# Single mutations in a minibinder against a NifU N-terminal domain protein

The target was the NIF system FeS cluster assembly NifU N-terminal domain-containing protein from a Gammaproteobacteria bacterium.

Target sequence: MEKLLRQYFNDDRFVYIASDHADLQYHTGMANESNGDFFQLYLRLKKDRIVDAKYNVSGCPFMIAIASLYVETIQDKTLLQAAEIQDFNIEKTLELPINKKDRLFLLEDALKNCIKHINRG

Starting binder sequence: RRRPRYLERVELRFLRRLARAGGDFERAMAGKEELVRELARETGKPEEDIRQALDWIIDRAREEIAAAQ

Backbone model:
């Protein structure tokens, strides 16, 4: 059964909401495909630790589930830990269909862009 | 409940149908494939993505009602 996929698809705890979060300083990174689908990550740091992570997604429901699980997982992690996305076993945990596994590469790209934003200072 | 924008439309449409059906899920989802086509047209998302989203929203709603007993 797809219970974990459905659970994380429906989990709205970490969706970025501009009206609620605009006064906080988030670093952001986005990666999109030619069809307009995207992952966008919003990370707030205290020293090297992620104290708050949010996302926005436009795309298939699997992308939403992936982002939801990922941002839950990286709360309170260091940025170095968050960068090793393969260590979190998202593909196995969600039992992603084979044709959706490439969404993790797009998520990695969004994170790399967020790290560039962090390092720009 | 906060969702990406196109999912808010999918959820609101389902909730309206459920309300008009008096809480009867089977009646609310009569004509589901036409609803999927309409929502895909309105949102610009593929029908398969709309169908998957709708199915997962419906399943969650059934679970929430069952848990409230």
């Amino acid at each position: 059964m797809e219970k974990l996929l459905r659970q994380y698809f429906n989990d709205d705890r970490f969706v970025y909401i501009a009206s609620d979060h605009a006064d906080l300083q988030y670093h952001t990174g986005m990666a999109n495909e030619s069809n307009g689908d995207f992952f966008q990550l919003y990370l707030r740091l205290k020293k090297d630790r992620i104290v708050d992570a949010k996302y926005n997604v436009s795309g298939c429901p699997f992308m939403i589930a992936i982002a939801s699980l990922y941002v839950e997982t990286i709360q309170d992690k260091t940025l170095l830990q968050a960068a090793e996305i393969q260590d979190f076993n998202i593909e196995k945990t969600l039992e992603l269909p084979i044709n959706k596994k490439d969404r993790l590469f797009l998520l990695e790209d969004a994170l790399k862009n967020c790290i560039k934003h962090i390092n720009r200072g | 409940r906060r969702r990406p924008r196109y999912l808010e439309r999918v959820e609101l449409r389902f909730l309206r149908r459920l309300a008009r059906a008096g809480g009867d899920f089977e009646r609310a989802m009569a004509g589901k494939e036409e609803l999927v086509r309409e929502l895909a047209r309105e949102t610009g998302k593929p029908e398969e993505d709309i169908r998957q989203a709708l199915d997962w929203i419906i399943d969650r709603a059934r679970e929430e009602i069952a848990a409230a007993q």

All structures and effects on binding described here were computed rather than measured.

## 1. Lys45Leu

The binder mutation Lys45Leu was predicted to weaken binding relative to the starting design, which remained the running best. From a binder loop, Lys45 had formed a salt bridge with target Asp37 and a hydrogen bond with target Ser58, both on strands. Leucine can make neither, which may explain why the mutant could not be placed reliably on the target.

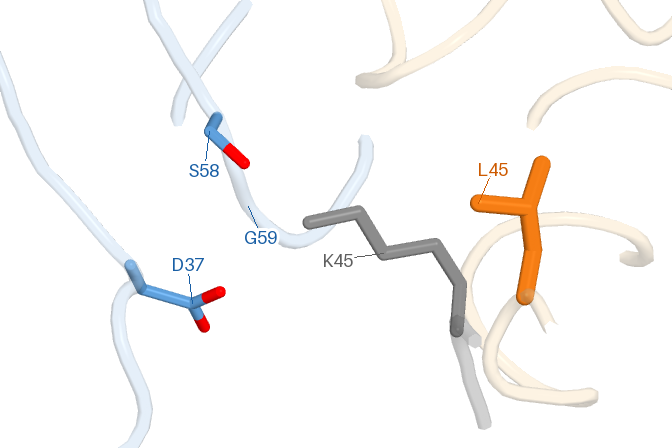
Lys45Leu overlaid on the earlier pose, with the old side chain in gray, the new one in orange, and target Asp37, Ser58 and Gly59 in blue. Only one of the repeated predictions is pictured each time, with dashes for its possible hydrogen bonds; the description keeps to bonds found in a majority of the models.

## 2. Ile57Asn

With Ile57Asn, in the binder's fourth helix, the modelled interaction got weaker, and the mutation was dropped. Ile57 had rested against target Phe9, whereas the mutant had no well-defined binding mode. A polar amide is probably a poor substitute for a hydrocarbon side chain beside this aromatic ring.

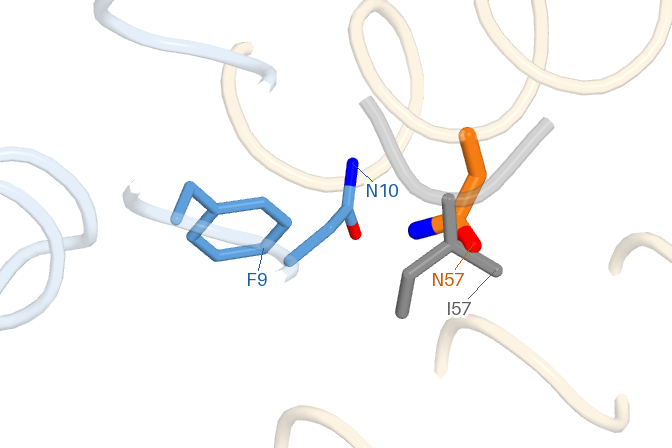
Ile57Asn with target Phe9 and Asn10.

## 3. Glu63Asp

Glu63Asp, further along the same helix, left predicted affinity essentially unchanged and was not kept. Both acids formed a salt bridge with target Arg6, so the shorter side chain evidently still reached its partner.

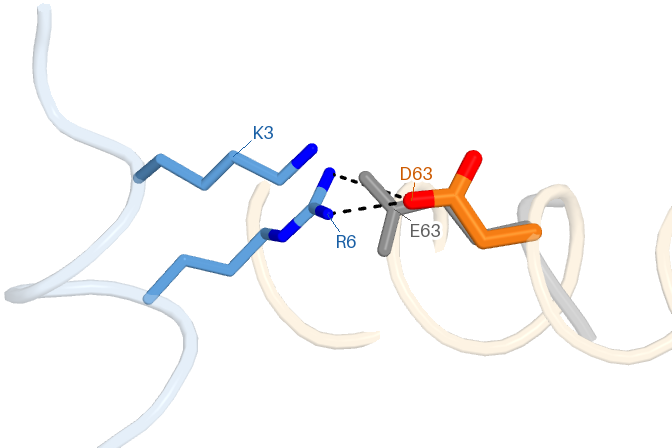
Glu63Asp with target Lys3 and Arg6.

## 4. Arg1Glu

The predicted effect of Arg1Glu, at the binder's flexible N-terminus, was neutral, and the running best stood. Arg1 had only grazed target Asn10 and Asp12, and Glu1 brushed target Ile17 instead. Elsewhere, binder Gln52 gained contact with target Phe62, while the binder's Lys45 lost its salt bridge to target Asp37 and its Ile57 moved off target Phe9. Those individual contacts could thus lapse without a net penalty.

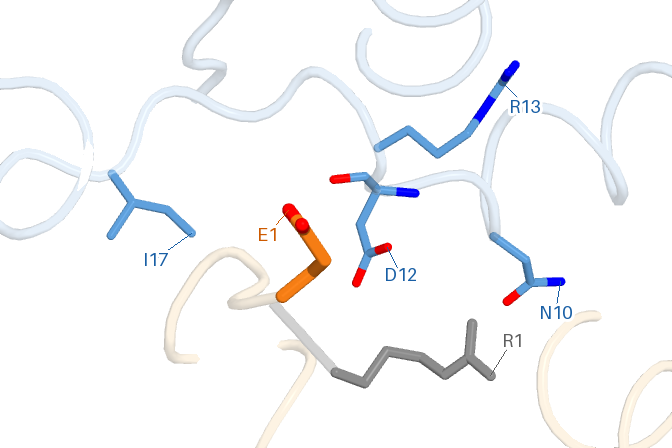
Arg1Glu with target Asn10, Asp12, Arg13 and Ile17.

## 5. Ile57Glu

The Ile57Glu mutant underperformed the running best in silico and was set aside. Isoleucine had lain against target Phe9, but glutamate, like asparagine, left the complex uncertain. Both results suggested that this helical position favors a nonpolar side chain, perhaps because polar groups are costly to shield from water.

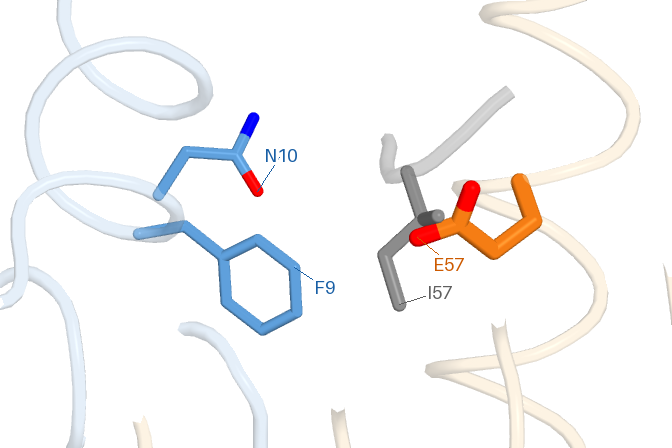
Ile57Glu with target Phe9 and Asn10.

## 6. Asp59Glu

Asp59Glu, in the fourth helix, performed about as well as the running best in silico and was not adopted. Asp59 had both lain against target Arg6 and formed a salt bridge with it. Glu59 kept the packing without the bridge, suggesting that this charge pair contributed little.

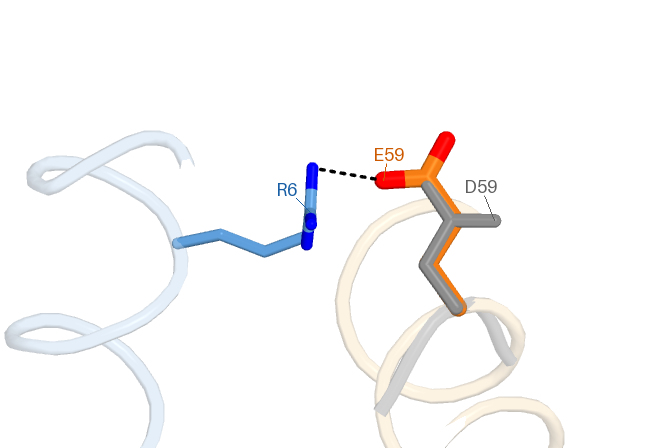
Asp59Glu with target Arg6.

## 7. Trp56Glu

Predicted affinity was lower for Trp56Glu, so the fourth helix kept its tryptophan. Trp56 had nestled among target Glu2, Leu5, Arg6, Phe9, Pro61 and Phe62, hydrogen bonding to Glu2 and, through its backbone, to target Asn10. No dependable pose emerged for the mutant. Glutamate presumably could not fill this largely hydrophobic pocket, and it would also bring a like charge toward Glu2.

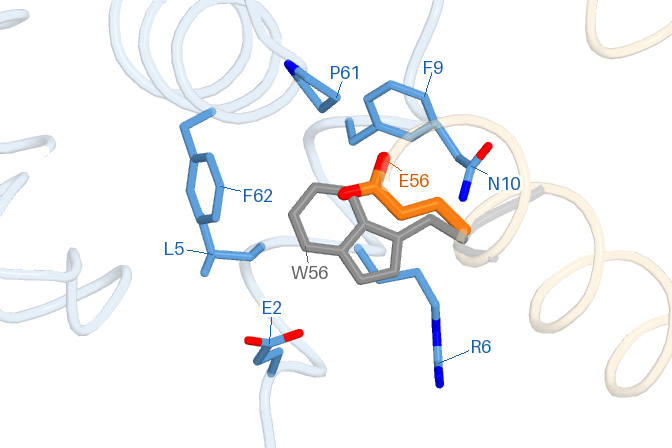
Trp56Glu overlaid on the earlier pose, with target Glu2, Leu5, Arg6, Phe9, Asn10, Pro61 and Phe62.

## 8. Gln52Tyr

Gln52Tyr had a negative predicted effect and was discarded. Gln52, a helical turn before Trp56, had leaned on target Pro61, while the mutant's placement was unresolved. A rigid ring may fit the pocket's rim less easily than a flexible glutamine, although the contacts did not establish this.

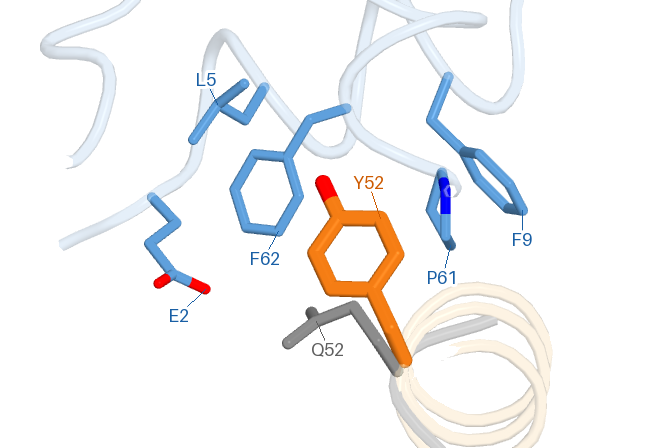
Gln52Tyr overlaid on the earlier pose, with target Glu2, Leu5, Phe9, Pro61 and Phe62.

## 9. Lys45Glu

The modelled interaction became weaker with Lys45Glu, and the lysine was retained. In place of the loop's bonds to target Asp37 and Ser58, this mutation would set one acid opposite another, and no trustworthy complex resulted. Since neutral leucine had also underperformed, the loss of the ammonium group was a likelier common cause than repulsion alone.

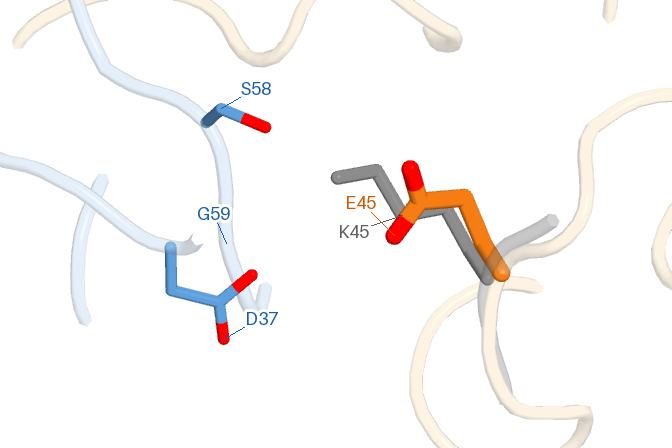
Lys45Glu overlaid on the earlier pose, with target Asp37, Ser58 and Gly59.

## 10. Trp56Ile

Trp56Ile was predicted to weaken binding and was not carried forward. The indole had spanned the pocket between target Leu5, Phe9, Pro61 and Phe62 and hydrogen bonded to target Glu2, but with isoleucine the binder's position was unclear. Hydrophobic character alone appeared insufficient at this site.

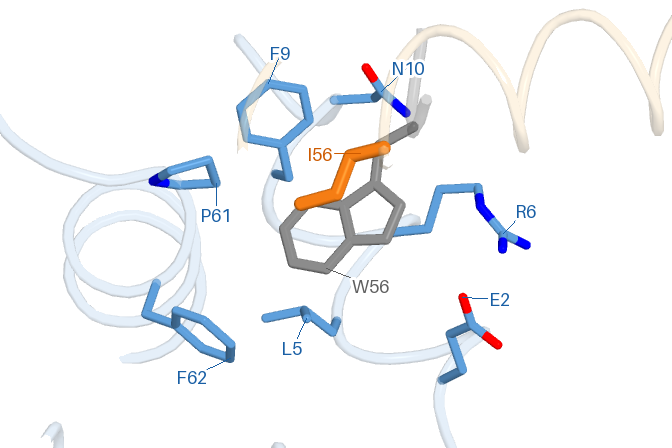
Trp56Ile with target Glu2, Leu5, Arg6, Phe9, Asn10, Pro61 and Phe62.

## 11. Leu7Thr

With Leu7Thr, in the binder's first helix, the modelled interaction got stronger, and this mutant became the running best. Leu7 had touched target Phe9 and Ile64, whereas Thr7 touched only Phe9. Binder Arg60 also gained a hydrogen bond to target Asn10. The smaller side chain may have let the binder settle differently, but the local contacts did not account for the gain.

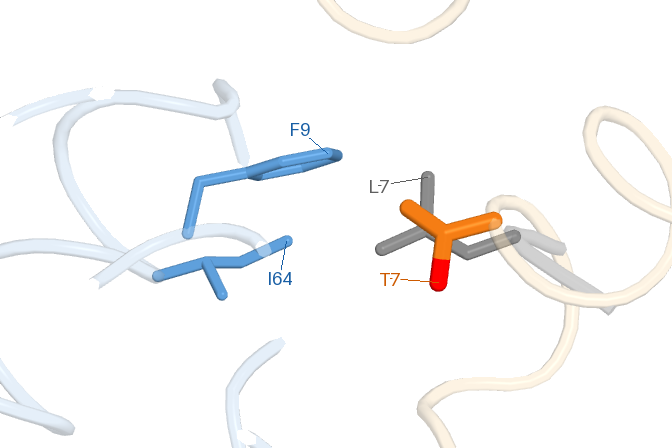
Leu7Thr with target Phe9 and Ile64.

## 12. Arg1Trp

Adding Arg1Trp to the Thr7 design made no appreciable difference to predicted affinity, so Arg1 stayed. The terminal arginine had been in marginal contact with target Ile17, and tryptophan merely skimmed target Ser19. The hydrogen bond from binder Arg60 to target Asn10 disappeared. As with glutamate, position 1 seemed too loosely engaged for its chemistry to matter much.

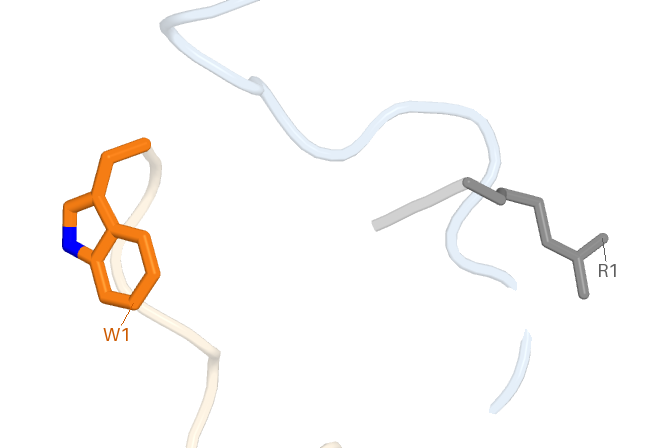
Arg1Trp, with the earlier binder overlaid on the new pose and no target residue near enough to be drawn.

## 13. Ala53Leu

Ala53Leu underperformed the running best in silico by a wide margin and was abandoned. In the fourth helix, the methyl group of Ala53 had sat against target Phe9, and the mutant yielded no convincing arrangement. Leucine is chemically suited to an aromatic neighbor, so the likely problem was lack of room.

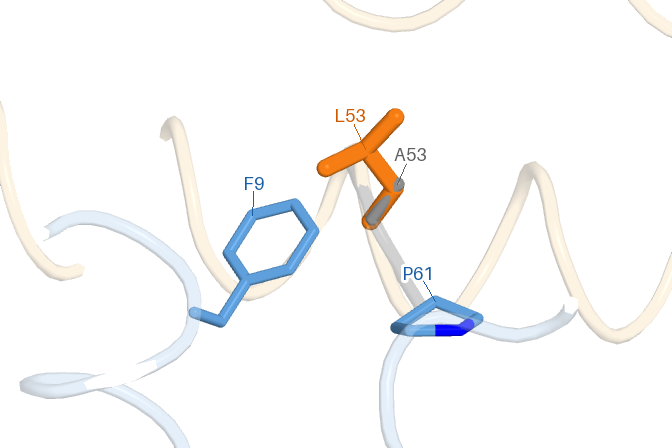
Ala53Leu overlaid on the earlier pose, with target Phe9 and Pro61.

## 14. Asp49Leu

Predicted affinity was much lower for Asp49Leu, leaving the running best unchanged. Asp49, early in the fourth helix, had lain against target Cys60 and Pro61, while the mutant could not be positioned with any certainty. Leucine might have been too bulky or have disturbed the start of the helix, but the contacts offered no clear explanation.

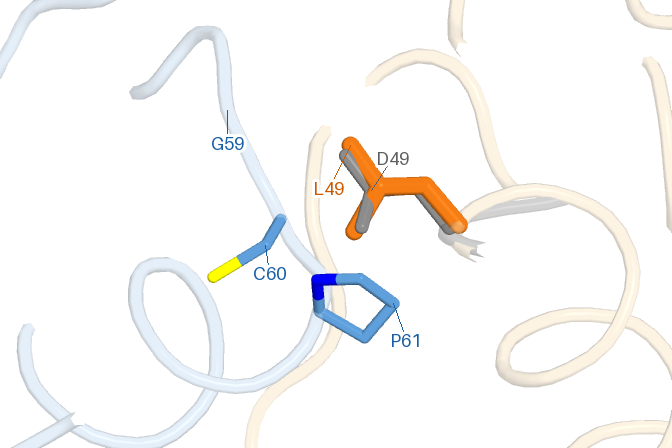
Asp49Leu overlaid on the earlier pose, with target Gly59, Cys60 and Pro61.

## 15. Arg60Ile

Arg60Ile, in the fourth helix, was predicted to strengthen binding greatly and joined Leu7Thr in the running best. Arg60 had contacted and hydrogen bonded to target Asn10. Ile60 gave up that bond but lay against both Asn10 and target Arg6. The backbone hydrogen bond from binder Trp56 to Asn10 and the salt bridge from binder Asp59 to Arg6 were also lost. Compact nonpolar packing, together with the removal of a positive charge near Arg6, probably outweighed these polar interactions.

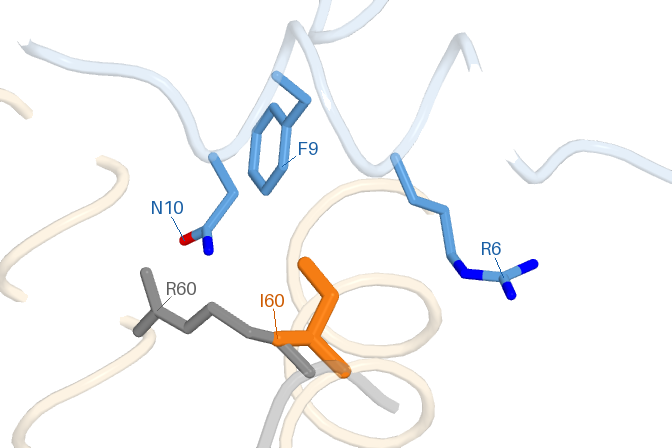
Arg60Ile with target Arg6, Phe9 and Asn10.

## 16. Trp56Phe

In the Thr7 and Ile60 background, the predicted effect of Trp56Phe was strongly negative, and tryptophan was kept. Trp56 had still been hydrogen bonded to target Glu2 and surrounded by target Leu5, Arg6, Phe9, Pro61 and Phe62. The mutant had no credible docked structure. Phenylalanine is aromatic but, like glutamate and isoleucine, lacks the indole's size and NH donor, either of which could have mattered.

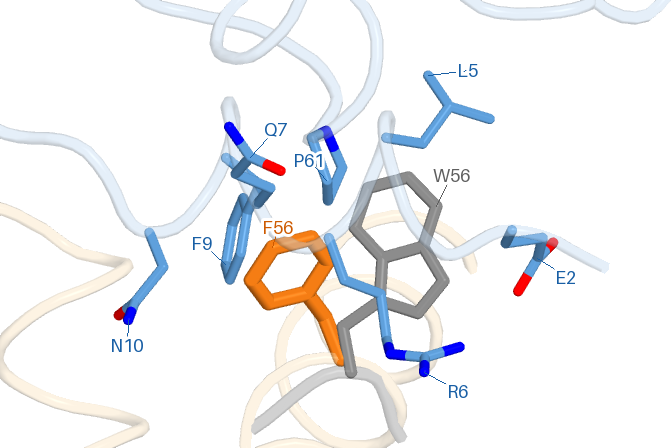
Trp56Phe overlaid on the earlier pose, with target Glu2, Leu5, Arg6, Gln7, Phe9, Asn10 and Pro61.

## 17. Arg5Gln

The Arg5Gln mutant, altered in the N-terminal loop, outperformed the running best in silico and replaced it. Arg5 had rested on target Val15. Gln5 instead lay along a target strand, touching Asn56 and Ser58 and hydrogen bonding to Asn56, a pairing well suited to a neutral amide.

Nearby, binder Arg1 gained a hydrogen bond to target Asn10 and contact with target Asp12, and the backbone of binder Arg2 bonded to Asp12. Binder Asp49 and Ala53 lost contact with target Pro61 and Phe9, respectively. The gain plausibly came from better seating of the whole N-terminal segment.

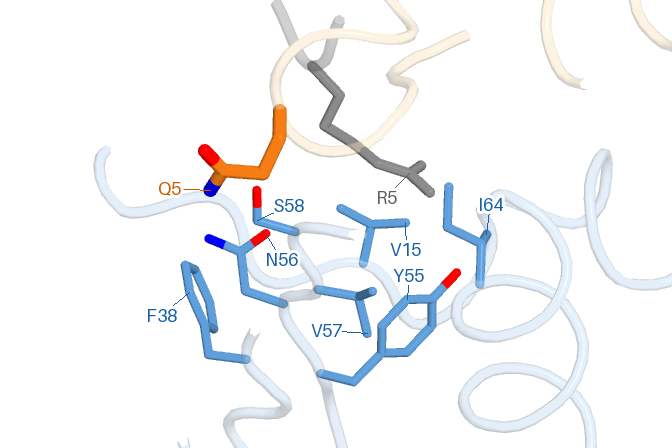
Arg5Gln with target Val15, Phe38, Tyr55, Asn56, Val57, Ser58 and Ile64.

## 18. Trp56Phe

When Trp56Phe was introduced into the design carrying Gln5, the modelled interaction got far weaker, and the running best was retained. Tryptophan had held the same pocket and the same hydrogen bond to target Glu2, and phenylalanine again left the binding mode undetermined. The added N-terminal contacts apparently could not compensate for losing the indole.

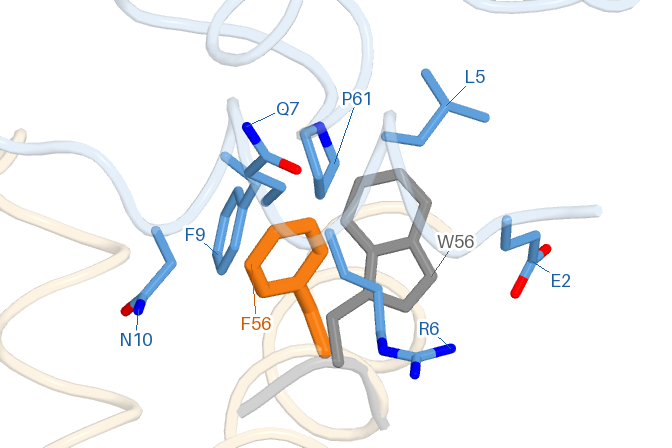
Trp56Phe overlaid on the pose of the preceding design, with target Glu2, Leu5, Arg6, Gln7, Phe9, Asn10 and Pro61.

## The final design and what the predictions favored

The best design overall carried Arg5Gln, Leu7Thr and Arg60Ile. Its predicted affinity was far higher than that of the starting design, and its interface was modelled with confidence.

Final binder sequence: RRRPQYTERVELRFLRRLARAGGDFERAMAGKEELVRELARETGKPEEDIRQALDWIIDIAREEIAAAQ

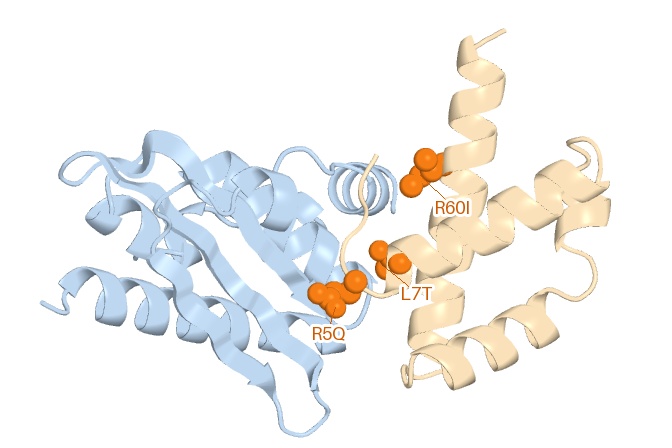
The final complex, with the target in pale blue, the binder in pale orange and the side chains that differ from the start as orange spheres.

The predictions favored an interface built around binder Trp56, filling the pocket of target Leu5, Arg6, Phe9, Pro61 and Phe62 and hydrogen bonding to target Glu2. Beside it, they favored nonpolar residues of suitable size: a small alanine at binder position 53, isoleucine at 57 against target Phe9, and isoleucine at 60, which in the final model covered target Arg6, Phe9 and Asn10. At the rim, binder Gln52 and Asp49 were preferred to the bulkier alternatives tried, even though Asp49 ended up near the like charge of target Asp37.

Along the target's strands, the models favored polar partners, with binder Lys45 facing target Asp37 and Ser58, and binder Gln5 facing target Asn56. The smaller threonine was preferred at binder position 7, where it finally touched target Ile64. Binder Arg3 and Tyr6 hydrogen bonded to target Asn10 and the backbone of target Gly59, respectively, but were not varied. Position 1 tolerated very different side chains, and either acid served at 59 and 63, near target Arg6.

The predictions argued against shrinking Trp56, placing polar groups at 57, removing the positive charge at 45, returning to arginine at 5 or 60, and adding hydrophobic bulk at 49, 52 or 53.